# Designing a minibinder for an SprT domain-containing protein

The target is an SprT domain-containing protein from Oscillospiraceae.

Target sequence: MKYDYNALMKEIYEEVRALDIPVSGNIEPEVQINTRAKKRYGRCMRLHGEKYEYRIEVSAYLEDKDENCVRSVLAHELLHTCPRCMNHKLLWKTYAGKMNNAYSYCITATTKEALVEYEEKPVKYMLQCTKCKRQFPRMKLTAVVQHPERYHCGCGGKIIRLF

Starting binder: MEDYLFALLADYDEEEVEDFFENGDIEDVLDEYGLSYDLLEAIEKGENIDEAIELFSEKFGIYPNSEEDFYDLLEDILDQLYYEFSNRR

Predicted complex (target, then binder):
């Protein structure tokens, strides 16, 4: 593997602690690799009834990113181990801002692009309300697409299938 | 509940569906729409149908004409949620 995620995590853990950010002391030491995560860069999981409270996981496709990106993903997930930070609300964002300002990370709440190019699910069907003209794109031949007469628009109008 | 959701998405690529359930942020997607696994389990058991219809109406803009049509709509809603997940970047 191009990166030693465990070594990087140890370095980032000390950096976070140096800023008095209250990350957990009970994190599973081995960063897990997910070979199927094409969209999500990383994940922090709260563990229940296990030796560790948290498990940090990264996508195998993160190997193709530069080190600053990799470090920012690991830091992002590490910050979720702080109390009340299993979200991207103000407290989490405050800690992310401290790390970015002190160490030039690019920690953000969301990623702007997928890790690898993958097939987008194309719109295959289109429904429309005959009254308000709102359109409802669909990817599968579901009951709404096959039998739009069994449903109605929130405005009260009838729904038809355009294609 | 996971088996029920997996069966509804059986037409999609197995690896992508497994990513959605095992490694995706399905709980975050559900939260964005005011849903939960508990609510979905209740719906599967035939409970809380009026609450579910009201929530889905406000989020997706399509109402079933009968309670039976709501269960068929649930497949459509899960497809829409998978679509939203597939377009998250």
């Amino acid at each position: 593997m191009k990166y030693d995620y465990n070594a990087l995590m140890k370095e980032i853990y000390e950096e976070v602690r140096a800023l008095d950010i209250p990350v957990s002391g009970n994190i599973e030491p081995e960063v897990q690799i997910n070979t199927r995560a094409k969209k999500r860069y990383g994940r922090c999981m709260r563990l229940h009834g296990e030796k560790y409270e948290y498990r940090i996981e990264v996508s195998a496709y993160l190997e193709d990113k530069d080190e600053n990106c990799v470090r920012s993903v690991l830091a992002h997930e590490l910050l979720h181990t702080c109390p009340r930070c299993m979200n991207h609300k103000l407290l989490w964002k405050t800690y992310a801002g401290k790390m970015n300002n002190a160490y030039s990370y690019c920690i953000t709440a969301t990623t702007k692009e997928a890790l690898v190019e993958y097939e987008e699910k194309p719109v295959k069907y289109m429904l429309q309300c005959t009254k308000c003209k709102r359109q409802f794109p669909r990817m599968k031949l579901t009951a709404v697409v096959q039998h739009p007469e069994r449903y109605h628009c929130g405005c009260g109008g009838k729904i038809i299938r355009l294609f | 509940m996971e088996d029920y959701l997996f069966a509804l998405l059986a037409d999609y690529d197995e690896e992508e569906v497994e990513d959605f359930f095992e490694n995706g942020d399905i709980e975050d997607v559900l939260d964005e729409y005011g849903l939960s696994y508990d609510l979905l389990e209740a719906i599967e058991k035939g409970e809380n149908i009026d609450e579910a219809i009201e929530l889905f109406s406000e989020k997706f803009g399509i109402y079933p004409n009968s309670e039976e049509d709501f269960y068929d709509l649930l497949e459509d809603i899960l497809d829409q949620l998978y679509y939203e997940f597939s377009n998250r970047r």

All structures here are computer models, and every binding outcome is predicted from them rather than measured.

## Round 1: Y12F and I62A

What is the expected binding outcome of Y12F with I62A? Probably greatly diminished binding, with no reliable pose. The binder's Tyr12 only grazes the target, but its Ile62, on a strand, nestles against the target's Phe136, Val144, Tyr151 and Ile159. Alanine is probably too small for this hydrophobic patch, though the mutations are not tested separately.

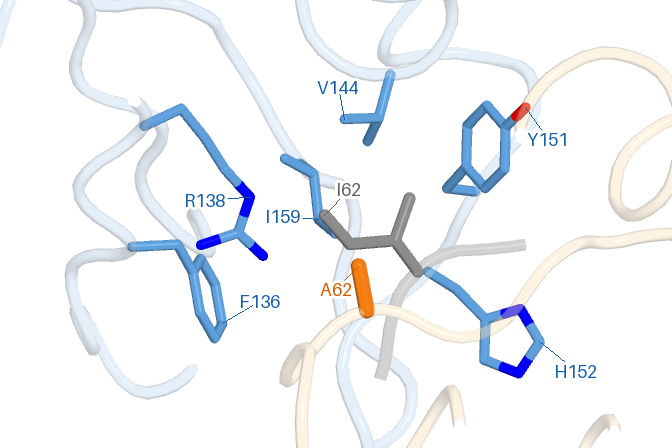
I62A near the target's Phe136, Val144, Tyr151 and Ile159, with the old side chain gray, the new one orange and target residues blue. These views use one predicted model apiece and draw its polar contacts as dashes; the discussion ignores those that don't recur across predictions.

## Round 2: Q80V and F85Y

Should the Q80V, F85Y variant keep, gain or lose binding? It is likely to gain, and it becomes the baseline. In the binder's last helix, Gln80 hydrogen-bonds to the target's Arg138, while valine rests against that arginine, whose long side chain offers some nonpolar surface. Position 85 makes no lasting contact either way, so valine is the likelier contributor.

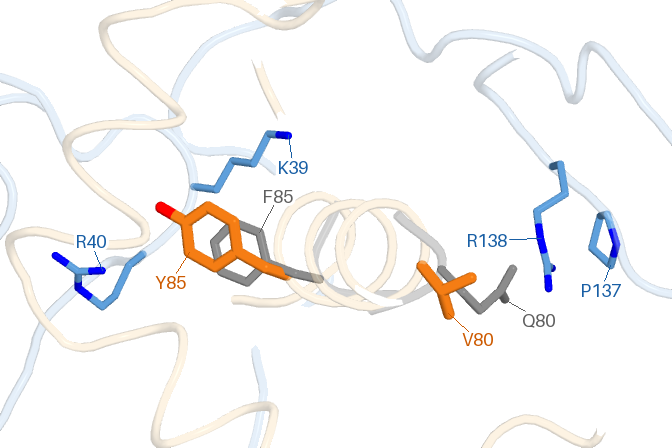
Q80V and F85Y, with the target's Lys39, Arg40, Pro137 and Arg138.

## Round 3: N23T, D72W, D76Q and R89T

Can this variant out-bind the baseline? No, it is predicted to fall far short, and its placement is uncertain. The binder's Asp76 forms a salt bridge with the target's Arg138 and a hydrogen bond with Thr142; neutral glutamine cannot supply that charge. Tryptophan might also crowd the target's Ala143, which the binder's Asp72 touches. No single mutation can be blamed.

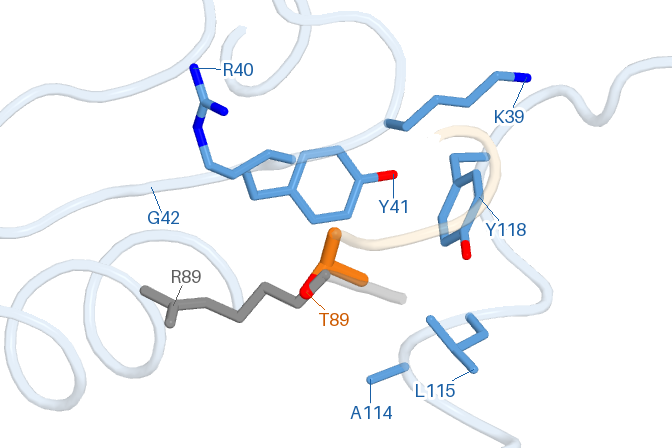
R89T, with the target's Lys39, Arg40, Tyr41 and Tyr118.

## Round 4: E18D, D19L, Y63D and D72N

True or false: E18D, D19L, Y63D and D72N together would favor binding. False; they are predicted to disfavor it strongly, leaving no dependable pose. The binder's Tyr63 pairs its backbone with the target's His152 and lies against His152 and Gly154. Aspartate, short and poorly suited to strands, may undermine this pairing. Shortening the binder's Glu18 could also cost its salt bridge to the target's Arg36.

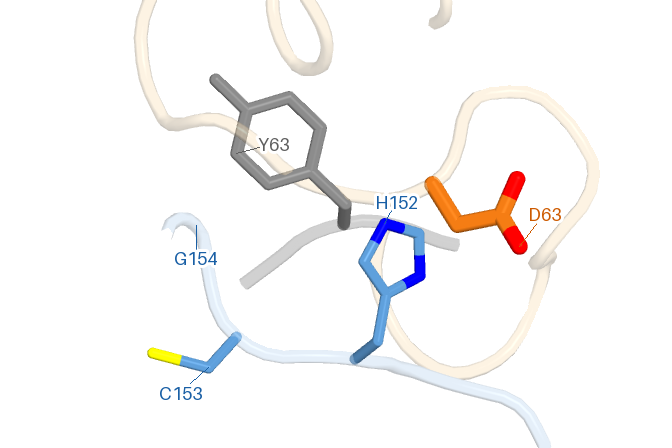
Y63D laid onto the earlier pose, beside the target's His152, Cys153 and Gly154.

## Round 5: Y12Q, D25E, Y63H and D69Q

How is binding expected to respond to these mutations? It probably diminishes. The binder's His63 keeps the backbone pairing with the target's His152 but no longer covers Gly154, and its Glu25 loses the salt bridge that aspartate makes with the target's Arg40. These losses may outweigh new contacts elsewhere. The binder's Gln69 preserves the old contacts, and position 12 stays marginal.

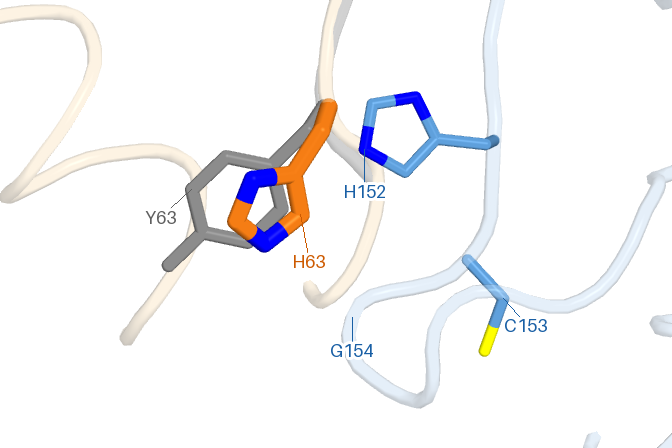
Y63H beside the target's His152, Cys153 and Gly154.

## Round 6: E15D, A42S, E67K and D79N

Is the E15D, A42S, E67K, D79N variant expected to hold, gain or lose binding? It is likely to gain, and all four mutations carry forward. The binder's Asp15 keeps the salt bridge to the target's Arg36, Asn79 still leans on the target's Lys140, and positions 42 and 67 have no stable contact. The target's Val144 now meets the binder's Leu73 instead of Ile62. These small shifts do not clearly explain the gain.

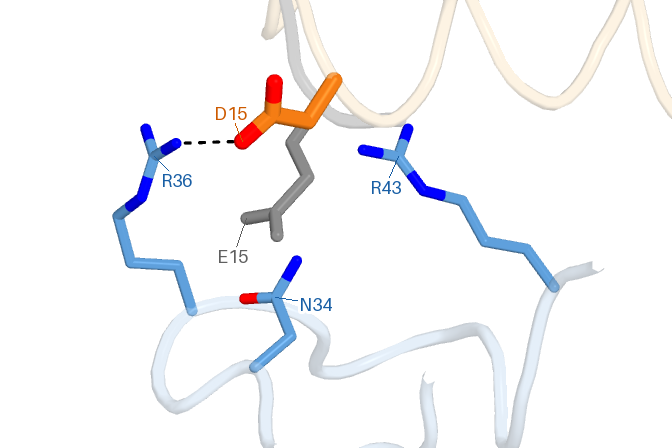
E15D, with the target's Asn34, Arg36 and Arg43.

## Round 7: S86R and R88Y

Can S86R with R88Y beat the baseline? No, the prediction falls far short. Both positions, near the binder's C-terminus, go from glancing contact to nothing steady. The binder also shifts, so its Asp76 loses the hydrogen bond to the target's Thr142 and its Asp28 leaves the target's His88. Even peripheral mutations can apparently disturb distant contacts.

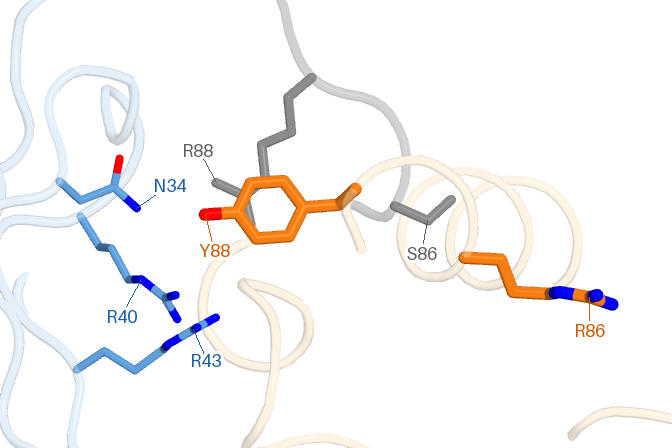
S86R and R88Y, with the target's Asn34, Arg40 and Arg43.

## Round 8: P64S, V80Q, S86V and N87L

True or false: this set would strengthen binding. False; it is expected to weaken it. Back at binder position 80, glutamine only brushes the target's Arg138, consistent with valine having helped in round 2. The binder's Ser64 still touches the target's Tyr151, as proline does. Its Leu87 gains contact with the target's Lys39, evidently without compensating.

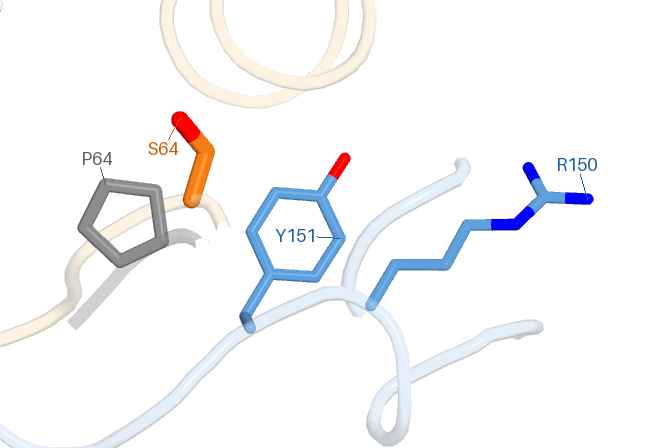
P64S beside the target's Arg150 and Tyr151.

## Round 9: E16D, E18A, D69E and E75Q

What should E16D, E18A, D69E and E75Q do to binding? They probably leave it unchanged, so the baseline stays. The binder's Glu16, Glu18 and Glu75 have only slight contacts to lose. Its Glu69, like aspartate, lies against the target's Arg150 and Tyr151 and hydrogen-bonds to Tyr151 through its backbone, a bond that needs no particular side chain.

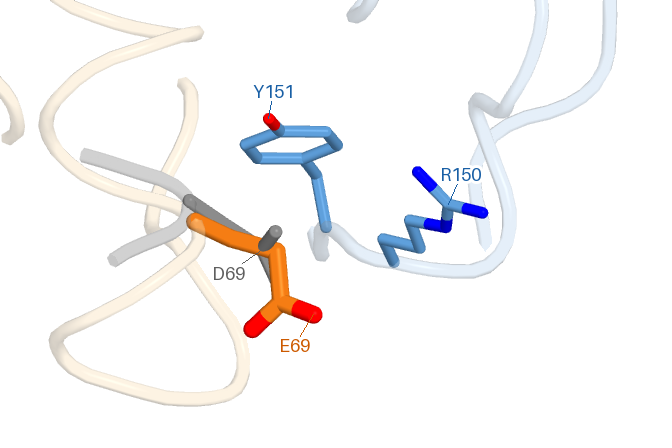
D69E beside the target's Arg150 and Tyr151.

## Round 10: K59Y, V80H, S86V and N87L

Would this variant be expected to keep, gain or lose binding? It is likely to lose. The binder's His80 still touches the target's Arg138, and the other new residues only skim the surface, but the pose moves and its Asp28 leaves the target's His88. Round 8 also replaces Val80 and includes S86V and N87L, so those effects cannot be separated.

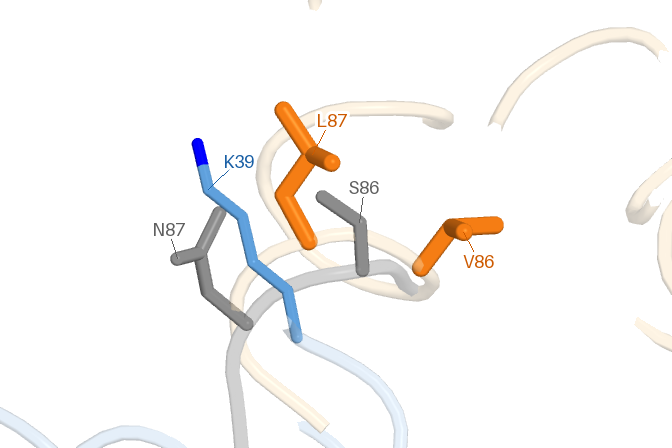
S86V and N87L near the target's Lys39.

## Round 11: G24S, D28L, G61Y and P64A

Can these mutations outdo the baseline? No, they are predicted to tie and are not kept. The binder's Tyr61 retains glycine's backbone bond to the target's Gly154 and adds contact with Arg134, Cys153 and Cys155, while its Ser24 bonds to the backbone of the target's Cys44. However, the binder's Leu28 gives up the hydrogen bond to the target's His88, and hydrophobic contacts with the target's Phe136 and Val144 disappear. Gains and losses may cancel.

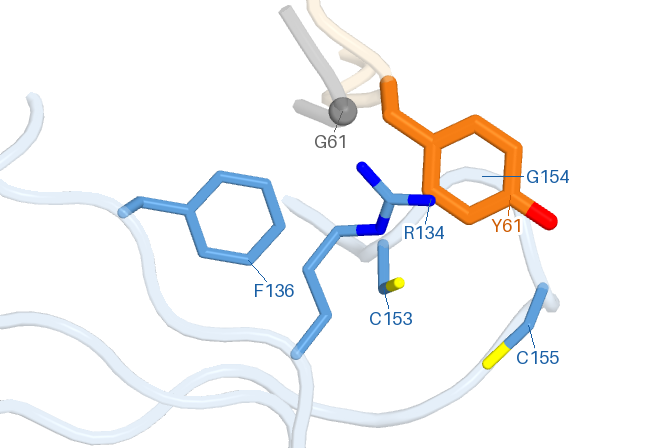
G61Y, with the target's Arg134, Cys153, Gly154 and Cys155.

## Round 12: D15E, D25E, D69H and Y83F

True or false: D15E, D25E, D69H and Y83F would favor binding. False; predicted binding is about the same, and the baseline stands. The binder's longer Glu15 reaches the target's Arg40 and Arg43 as well as Arg36, but approaches the target's Glu57, whose like charge may offset the benefit. The binder's His69 keeps the old contacts. Its Phe83 stays on the target's Met139 but loses tyrosine's hydrogen bond to the target's Lys121 backbone.

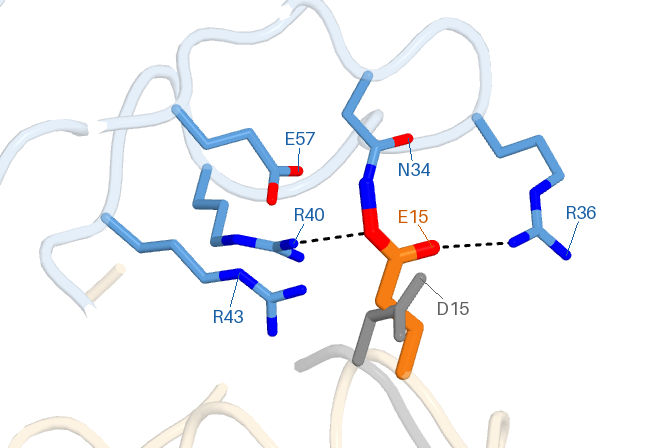
D15E among the target's Asn34, Arg36, Arg40, Arg43 and Glu57.

## Round 13: E18D, D19L, E22I and I62M

What binding outcome is expected here? Probably no change, so nothing carries forward. The binder's Met62 covers the target's Phe136, Tyr151 and Ile159, as isoleucine does, and also reaches Val144. Together with round 1, this suggests that the patch needs hydrophobic bulk. The binder's Leu19 gives up salt bridges to the target's Arg40 and Arg43 with no apparent net cost, which makes E18D and D19L less likely causes of the round 4 result.

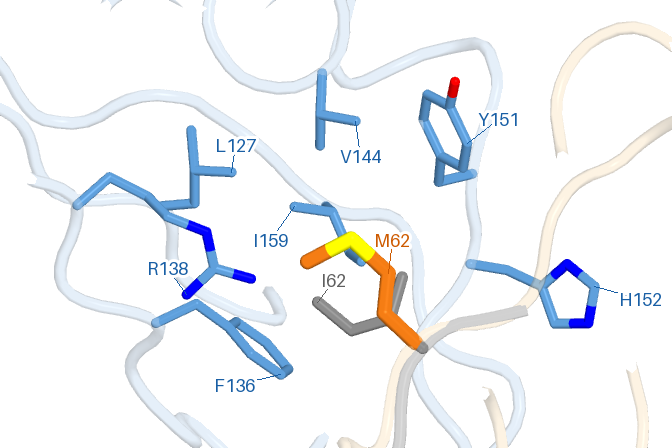
I62M, with the target's Phe136, Val144, Tyr151 and Ile159.

## Round 14: D11E, D28E, F60E and R88Q

Is this variant likely to keep, gain or lose binding? It is likely to lose heavily. The binder's Glu11 drops the salt bridge that aspartate makes with the target's Lys140, and its Glu28 leaves the target's His88. The binder's Glu60 pairs with the target's Arg138, but the pose shifts, pulling its Ile62 off the target's Ile159 and loosening Asp76's fit against Arg138. The new salt bridge may compete with the established arrangement.

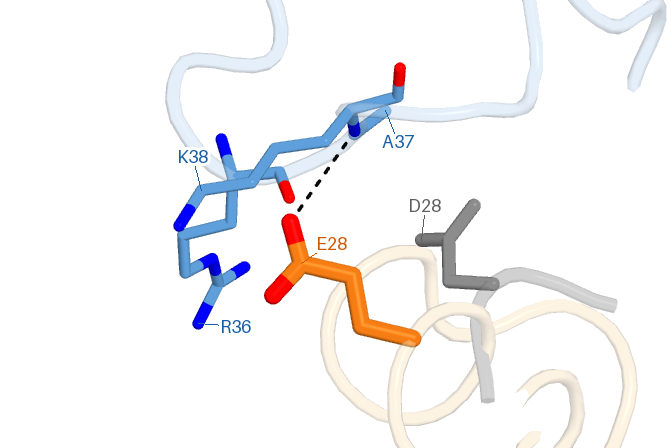
D28E, with the target's Arg36, Ala37 and Lys38.

## Round 15: D11Y, D76E, S86E and N87Y

Can this combination bind better than the baseline? No, it is predicted to fall far behind, without a credible pose. Tyrosine at binder position 11 removes the charge that pairs with the target's Lys140. The binder's Glu76 keeps its charge but may be too long to fit among the target's Arg138, Thr142 and Val144. Either could matter, and the other mutations may contribute.

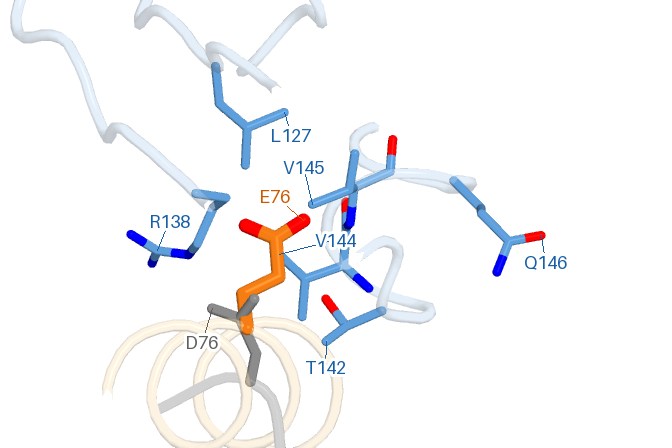
D76E laid onto the earlier pose, near the target's Arg138, Thr142 and Val144.

## Round 16: E2L, D25S, L39Q and S86K

True or false: E2L, D25S, L39Q and S86K would favor binding. True, according to the prediction, and this becomes the baseline. None of the new residues makes more than slight contact, but the binder settles differently. Its Asn23 pairs backbones with the target's Arg46, its Glu32 forms a salt bridge with the target's Lys89, and its Asp28 moves from the target's His88 to Met86. The benefit seems indirect.

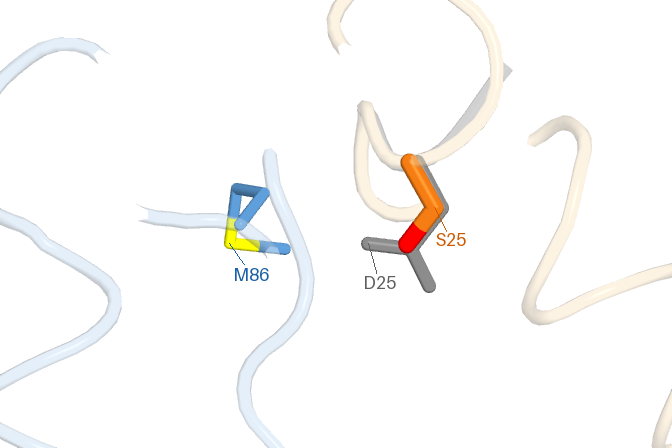
D25S near the target's Met86.

## Round 17: G61V and D72A

What is the expected effect of G61V with D72A? Probably unchanged binding, so the baseline holds. The binder's Val61 keeps the backbone bond to the target's Gly154 and adds contact with Arg134, while its Ala72 touches the target's Ala143 more lightly than aspartate does. Neither original side chain appears essential.

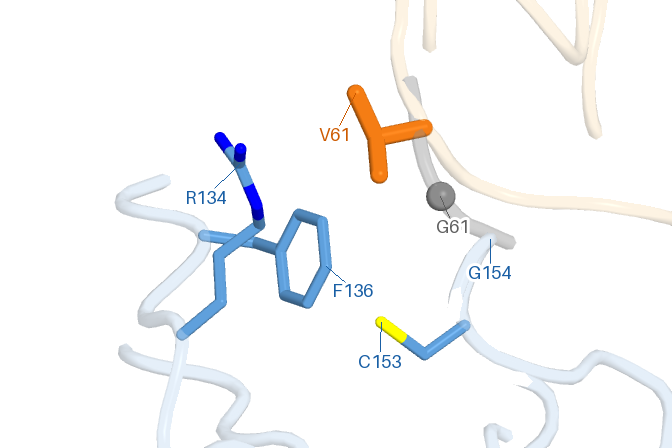
G61V, with the target's Arg134, Phe136, Cys153 and Gly154.

## The resulting design

The best design comes from round 16 and combines E2L, E15D, D25S, L39Q, A42S, E67K, D79N, Q80V, F85Y and S86K. Its interface is modelled with confidence, and it is predicted to bind far better than the start.

Final binder: MLDYLFALLADYDEDEVEDFFENGSIEDVLDEYGLSYDQLESIEKGENIDEAIELFSEKFGIYPNSKEDFYDLLEDILNVLYYEYKNRR

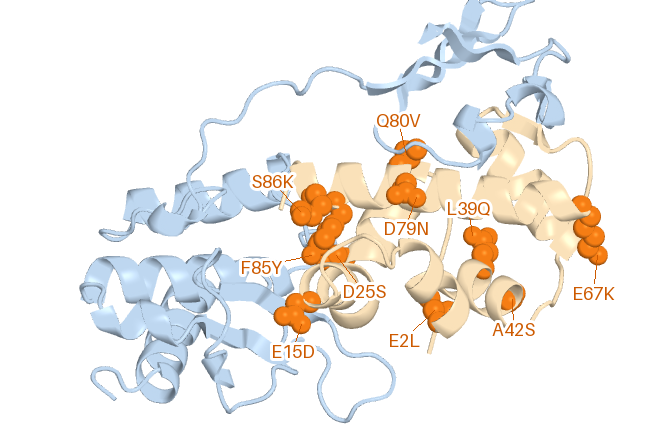
The final complex, with the target pale blue, the binder pale orange and side chains that differ from the start as orange spheres.

## What this target wants

The predictions favor a binder whose residues 61 to 65 hydrogen-bond along the target's backbone from Glu149 to Gly154. Position 62 suits a sizeable hydrophobic side chain, isoleucine or methionine, against the target's Phe136, Tyr151 and Ile159, and tyrosine looks best at 63. Binder positions 61 and 69, which bond through their backbones, accept varied side chains.

In the binder's last helix, the models favor Leu73 against the target's Val144 and Tyr151, Asp76 and Val80 against its Arg138, and an aromatic residue at 83 against its Met139. Elsewhere, acidic binder residues complement a positively charged target surface, notably Asp11 with Lys140, Asp15 with Arg36 and Glu32 with Lys89.

The predictions argue against shrinking the binder's Ile62 or replacing its Tyr63, Asp11, Asp76 or Val80, and they suggest caution at Arg88. Each warning rests on mutations made in groups. Extra contacts alone are not enough, since they can come with a shift that weakens the existing ones.